# Reading mutations in a minibinder against RelE

The target is the addiction module toxin RelE from Legionellales.

Target sequence: MDTLFIKTTPAFDRVAKKLFTTDVLEELYDYLSEHPEKGDIIAGTGGVRKLRWKTGRNNKGKSGGVRVLYHYSKDILIILITAYSKTDKENITQAERNELKQLMPNLIEKYKSEL

Starting minibinder: SLRELVRELMRVYYVLKPIVDEAERQASSMKSEEERRRYRELKRAFLDLVQYIIFLRIAARFEDQ

The two are predicted to dock like this:
Amino acid sequence: MDTLFIKTTPAFDRVAKKLFTTDVLEELYDYLSEHPEKGDIIAGTGGVRKLRWKTGRNNKGKSGGVRVLYHYSKDILIILITAYSKTDKENITQAERNELKQLMPNLIEKYKSEL
Amino acid sequence: SLRELVRELMRVYYVLKPIVDEAERQASSMKSEEERRRYRELKRAFLDLVQYIIFLRIAARFEDQ
Repeated sequence: MDTLFIKTTPAFDRVAKKLFTTDVLEELYDYLSEHPEKGDIIAGTGGVRKLRWKTGRNNKGKSGGVRVLYHYSKDILIILITAYSKTDKENITQAERNELKQLMPNLIEKYKSEL
Repeated sequence: SLRELVRELMRVYYVLKPIVDEAERQASSMKSEEERRRYRELKRAFLDLVQYIIFLRIAARFEDQ
């Protein structure tokens, strides 16, 4: 059975500390291990997926869930790129999509080289 | 500003990418271990740059909050 690796970027690590409890973060990893294609592909990003997730935190004065951006290389690798609260950002911009499209092949190469 | 830094780093990315791609096409014909090590170091630095651009773009989002 092939091993599916889950890797996180420094950007994801920084925001995840603010957005998730440890238990909810582990549930996210388990969920993606079982359902890596569940997130919707964001058009124009070179295959970045967006998944809705819970925080596990009581965010008083804020509403909505979290969006997780990640990449999935079939049966090999998940890269958790970043996350954000729905109340902080509705959608990534076209400029951000274009930038991700340019950078994603090299980001994938980086994390594959570290397996 | 952080956004200006990211723009400058994207310019560096665009300058370096064709250089790195050419070095990669030549990698299998490199004859010395020193040449291969220098290529691996260049490639690693380039890929780290990509990761840092993405990280700084995220940090730039929070600059306005």

Every structure and outcome here comes from computer prediction, with no measurement of binding behind it.

## M to F at position 10, L to M at position 47, Q to R at position 51

How does the starting design respond to mutations in both its helices?

Result: The mutant ranks far worse and is set aside. Originally, binder M10 rests on target L103, binder L47 lies against target N106, E109 and K110, and binder Q51 hydrogen-bonds to target Y111. The mutant has no reliable placement, and the three mutations cannot be judged separately.

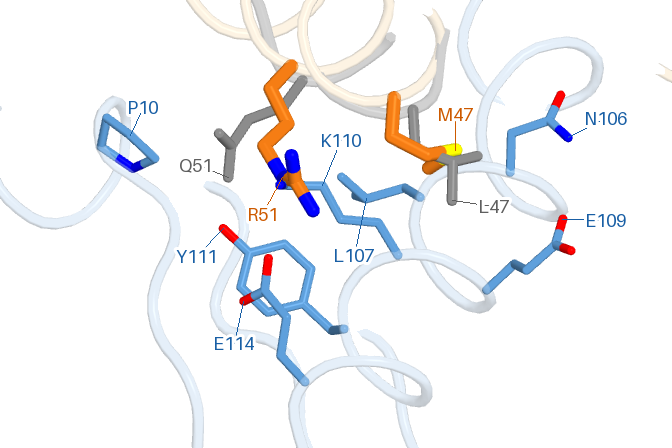
Q to R at position 51 and L to M at position 47, overlaid on the earlier pose near target N106, K110 and Y111, with old side chains gray, new ones orange and target residues blue. These views use one predicted model apiece and draw its polar contacts as dashes; some don't hold up in repeat predictions, and the text doesn't count them.

## F to M at position 55

What happens when an aromatic ring in the second helix becomes a flexible chain?

Result: Predicted binding is much stronger, and this mutant becomes the working design. Binder F55 lies against target P10, A11 and R14; M55 keeps the first two and trades R14 for T9. Binder Q51 loses touch with target P10. Methionine probably adapts to this patch better than a rigid ring.

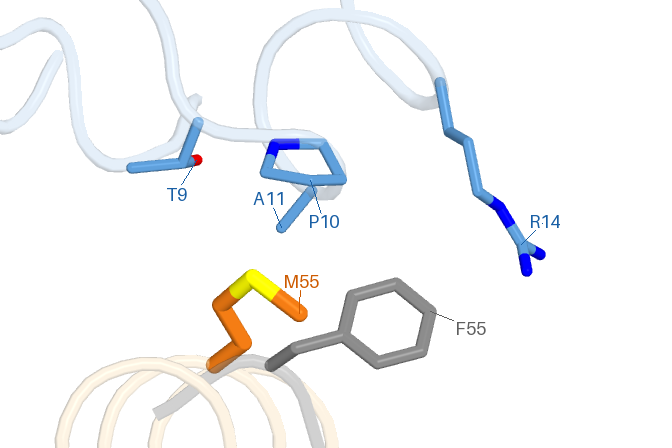
F to M at position 55, beside target T9, P10, A11 and R14.

## E to D at position 24, I to V at position 54, E to K at position 63

How do two shorter side chains and a charge reversal fare?

Result: The mutant comes out behind in the prediction. Binder I54 touches target L100, L103 and L107, whereas V54 no longer reaches L107. Binder D24 stays near the like-charged target E109, and binder K63 loses a faint contact with target V15. Reduced hydrophobic packing is a plausible cause, though not an isolated one.

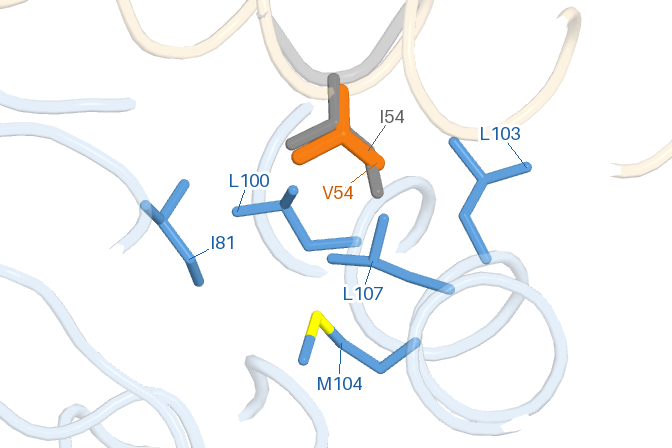
I to V at position 54, among target L100, L103 and L107.

## R to L at position 3, E to D at position 24, Q to H at position 65

What follows from mutating both ends of the binder along with position 24?

Result: Together the mutations are predicted to be harmless but no help, so the working design stands. Binder R3 only grazes target E96 and binder Q65 touches target K89; neither replacement holds a lasting contact. Binder D24 again sits near target E109, which suggests that the previous mutant suffers from its other mutations.

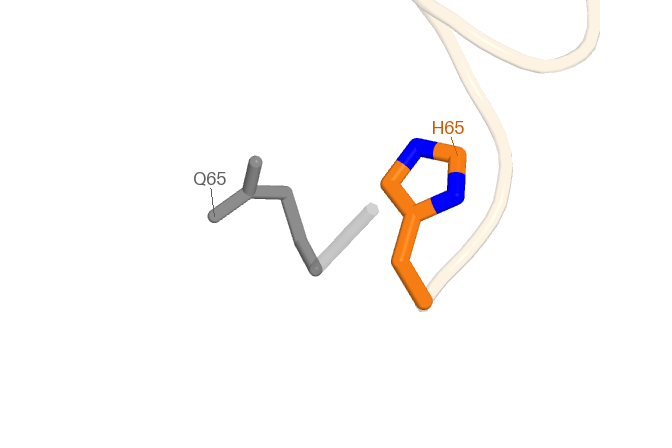
Q to H at position 65, with the old binder overlaid on the new pose and no target residue near enough to draw.

## Y to F at position 13

Does this first-helix tyrosine need its hydroxyl?

Result: The mutant ranks about level and is not kept. Binder F13 lies against target Q102 and L103 just as Y13 does, so the ring seems sufficient. Nearby, binder K17 gains a hydrogen bond to target N106, while binder I54 loses contact with target L100.

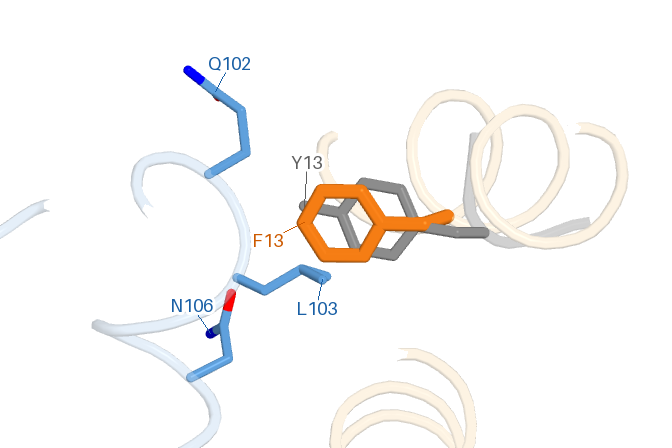
Y to F at position 13, beside target Q102, L103 and N106.

## Y to S at position 14, Q to S at position 51

What is the effect of placing a serine in each helix?

Result: Predicted affinity is far lower, and the mutant is dropped. In the working design, binder Y14 touches and hydrogen-bonds to target Q102, while binder Q51 meets target L107, K110 and Y111. The mutant finds no dependable pose. Serine is probably too short for these contacts, though either mutation could be responsible.

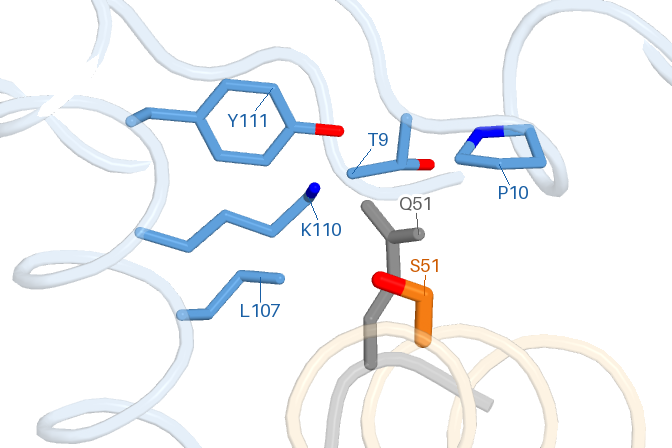
Q to S at position 51, near target L107, K110 and Y111.

## Y to Q at position 13, I to Y at position 54

What if one helix loses a tyrosine and the other gains one?

Result: The pair is predicted to be very harmful and is discarded. Binder Y13 and I54 both normally touch target L103, and the mutant cannot be placed with confidence. Glutamine removes a ring from that surface, while tyrosine may crowd the neighboring leucines; their shares in the loss are unknown.

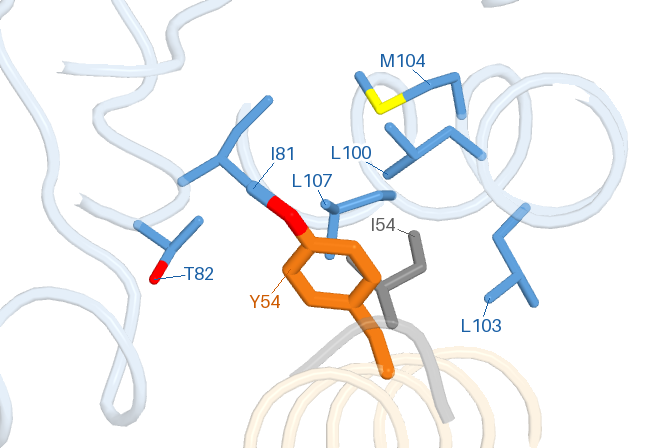
I to Y at position 54, near target L100, L103 and L107.

## M to K at position 10

How does a positive charge fare at this first-helix position?

Result: The mutant ranks far worse than the working design. Binder M10 touches target E99 and L103; K10 forms a salt bridge with E99 but lets go of L103. The new charge pair apparently cannot repay the loss of nonpolar cover on the leucine.

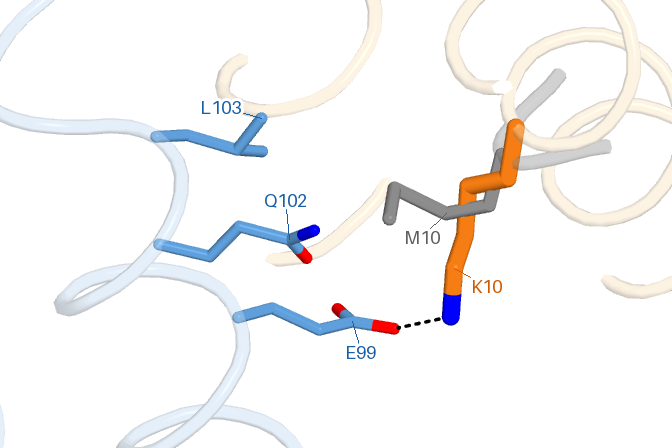
M to K at position 10, beside target E99, Q102 and L103.

## D to E at position 48

What does one extra methylene do to this second-helix acid?

Result: Predicted binding is much weaker, so aspartate stays. Binder D48 forms a salt bridge with target K110, but E48 hardly reaches that lysine, and the binder shifts on the target. Since the charge is unchanged, side-chain geometry is the likely issue.

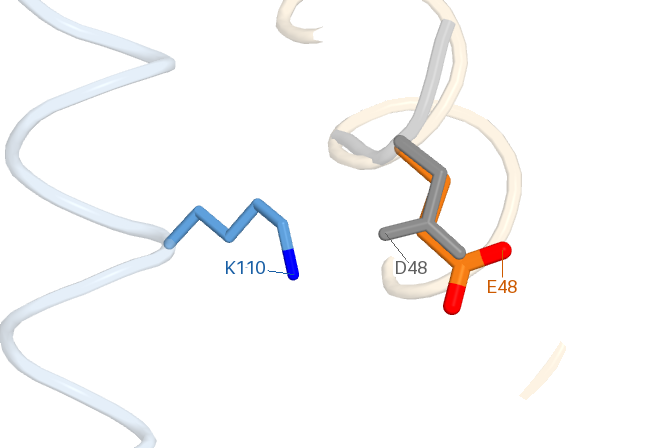
D to E at position 48, with target K110.

## L to E at position 47, R to N at position 57

How does the second helix take a new acid and a smaller polar group?

Result: The mutant comes out behind in the prediction and is not adopted. Binder E47 keeps target K110 but loses the leucine's contacts with target N106 and E109. Binder N57 replaces a salt bridge to target E99 with a hydrogen bond. Binder D48 also loses its salt bridge, and binder Q51 leaves target L107 and Y111, so the cost may be spread across several positions.

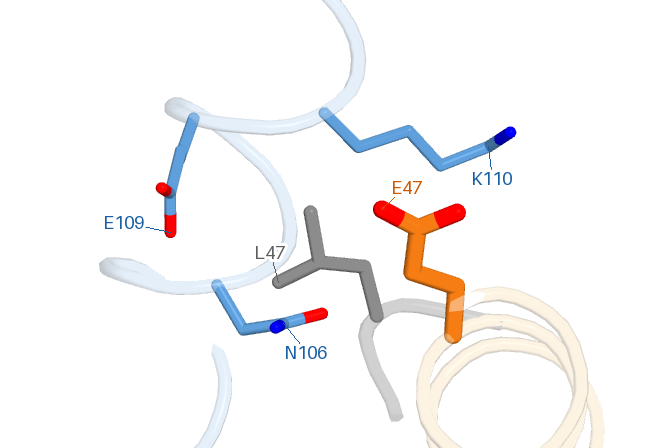
L to E at position 47, near target N106, E109 and K110.

## M to Q at position 10

Can a neutral polar side chain of similar length stand in for methionine?

Result: The mutation is predicted to be very harmful. Binder M10 lies on target E99 and L103, and with Q10 no trustworthy pose emerges. Taken with the lysine mutant, this suggests that the position needs nonpolar character, so methionine stays.

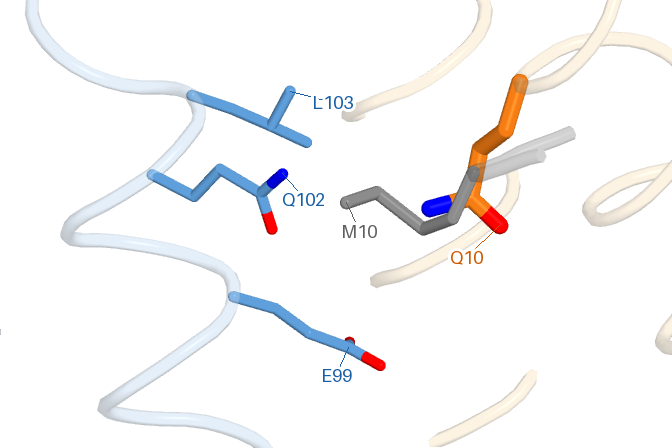
M to Q at position 10, near target E99, Q102 and L103.

## Q to E at position 51, R to Y at position 61

What happens when the second helix gains an acid and loses a base?

Result: Predicted affinity is lower, leaving the working design unchanged. Binder E51 keeps the glutamine's contacts and adds a salt bridge to target K110. Binder Y61 merely rests on target E96, giving up arginine's salt bridge there and its hydrogen bond to the backbone of target N91. The contacts point to position 61 as the likelier cause.

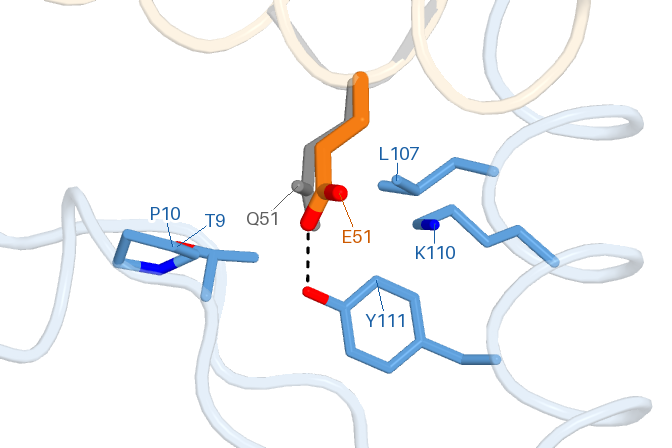
Q to E at position 51, beside target L107, K110 and Y111.

## I to N at position 54

How does an amide fare in the middle of the second helix?

Result: The mutant ranks far worse and is set aside. Binder I54 nestles among target L100, L103 and L107, while the N54 mutant has no convincing placement. These leucine side chains offer an amide no hydrogen-bond partners, which probably makes it costly to bury.

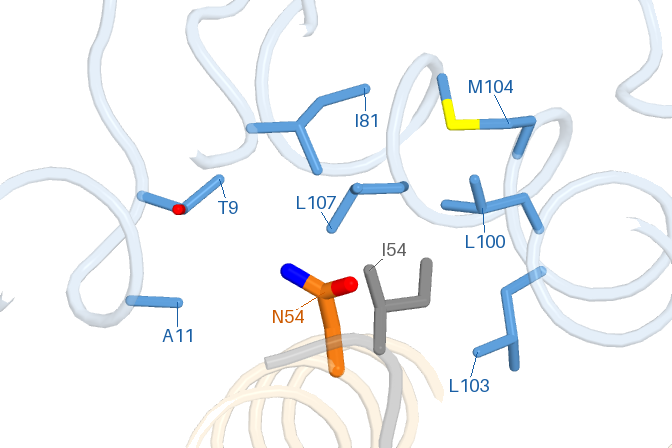
I to N at position 54, near target L100, L103 and L107.

## R to M at position 57, F to Y at position 62

What comes of removing a charge and adding a hydroxyl late in the second helix?

Result: The mutant comes out ahead in the prediction and becomes the working design. Binder M57 gives up arginine's salt bridge to target E99, but lies against E96 and E99 and newly reaches target L100. Binder Y62 only brushes target Y84, making less contact than F62. Added nonpolar packing at position 57 may explain the gain, although neither mutation is tested alone.

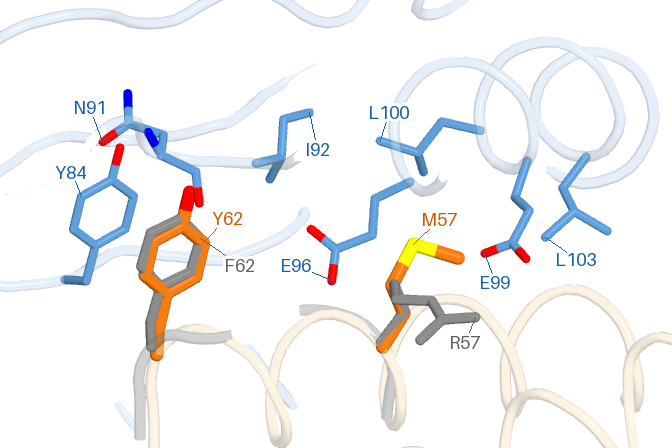
R to M at position 57 and F to Y at position 62, near target Y84, E96, E99 and L100.

## Y to F at position 13, Q to E at position 51, M to F at position 57

How do two familiar mutations combine with a ring at position 57?

Result: Predicted binding is stronger, and all three pass into the working design. Binder F13 loses hydrogen bonds to target N106 and the Q102 backbone but stays on target L103, while binder K17 picks up N106. Binder E51 adds a salt bridge to target K110 and keeps its hydrogen bond to target Y111. Binder F57 covers target E96 and L100. Because F13 alone is neutral in an earlier design, E51 and F57 are the likelier contributors.

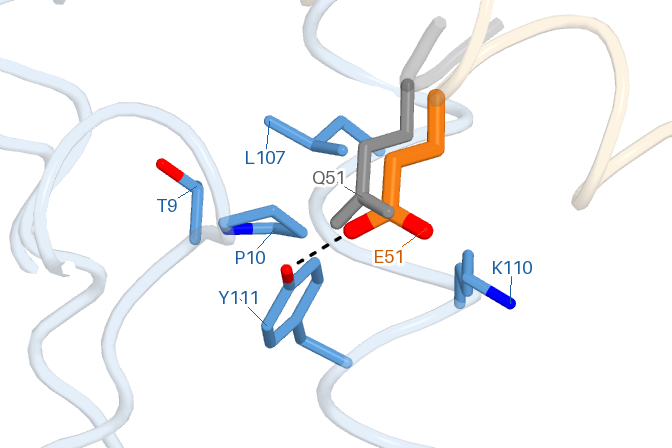
Q to E at position 51, with target L107, K110 and Y111.

## I to N at position 54, Y to F at position 62

What does N54 do in this design, paired with a return to F62?

Result: The mutant falls far behind in the prediction and is dropped. Binder N54 keeps target L107 but loses L103. Binder F62 adds target T82 and I92 to its contacts with L69 and Y84, yet this does not compensate. The earlier result for N54 alone makes it the main suspect.

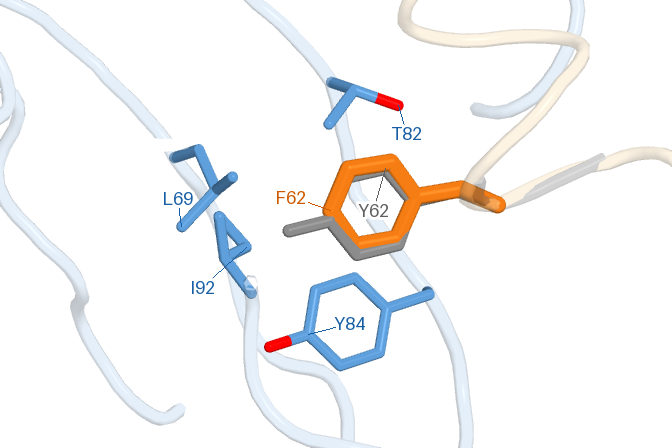
Y to F at position 62, among target L69, T82, Y84 and I92.

## Y to L at position 62

Does this position near the binder's end need an aromatic ring?

Result: The mutation is predicted to be harmful, so tyrosine stays. Binder Y62 lies against target L69 and Y84, whereas L62 only grazes target V15. Binder E63 also loses its salt bridge to target R14. Leucine seems to lack the ring's reach.

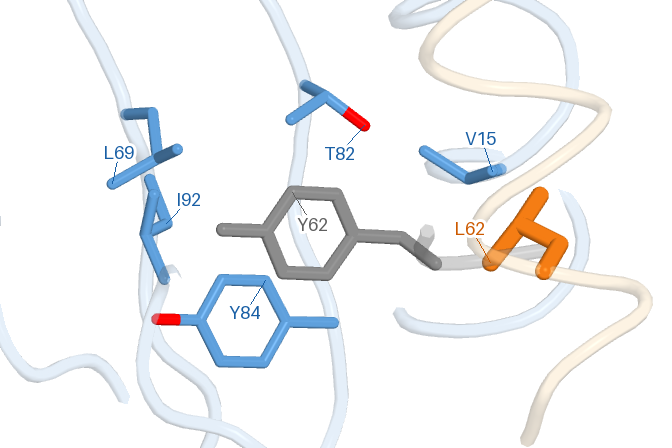
Y to L at position 62, near target V15, L69 and Y84.

## The best design

The best design carries F13, E51, M55, F57 and Y62. It ranks far better than the start, and its interface is predicted with confidence.

Final sequence: SLRELVRELMRVFYVLKPIVDEAERQASSMKSEEERRRYRELKRAFLDLVEYIIMLFIAARYEDQ

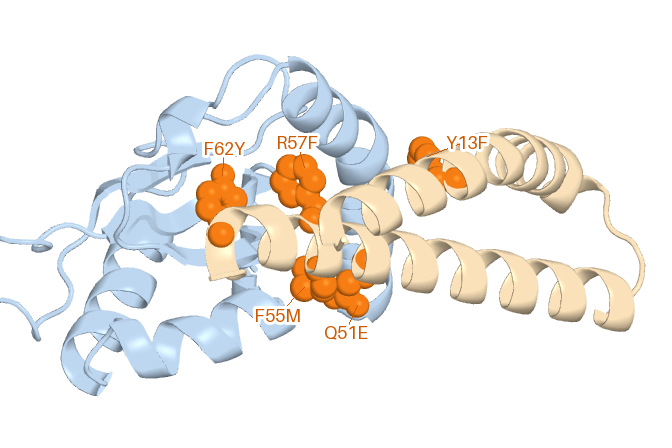
The final complex, with the target pale blue, the binder pale orange and side chains that differ from the start as orange spheres.

## What this target wants from a binder

The predictions favor nonpolar cover over target L100, L103 and L107, supplied by binder M10, F13, V50, I53, I54 and F57. Methionine at position 10 and isoleucine at position 54 look especially hard to replace. At position 13, either phenylalanine or tyrosine serves.

Beside this core, they favor flexible M55 against target T9, P10 and A11, and an aromatic residue at binder position 62 against target L69 and Y84. Target K110 is met by binder L47, D48 and E51, and target E96 by binder R61, although the evidence for L47, E51 and R61 comes only from combined mutations.

The predictions argue against polar side chains at binder positions 10 and 54, a longer acid at position 48 and leucine at position 62. They also disfavor gaining a salt bridge at the expense of contact with target L103.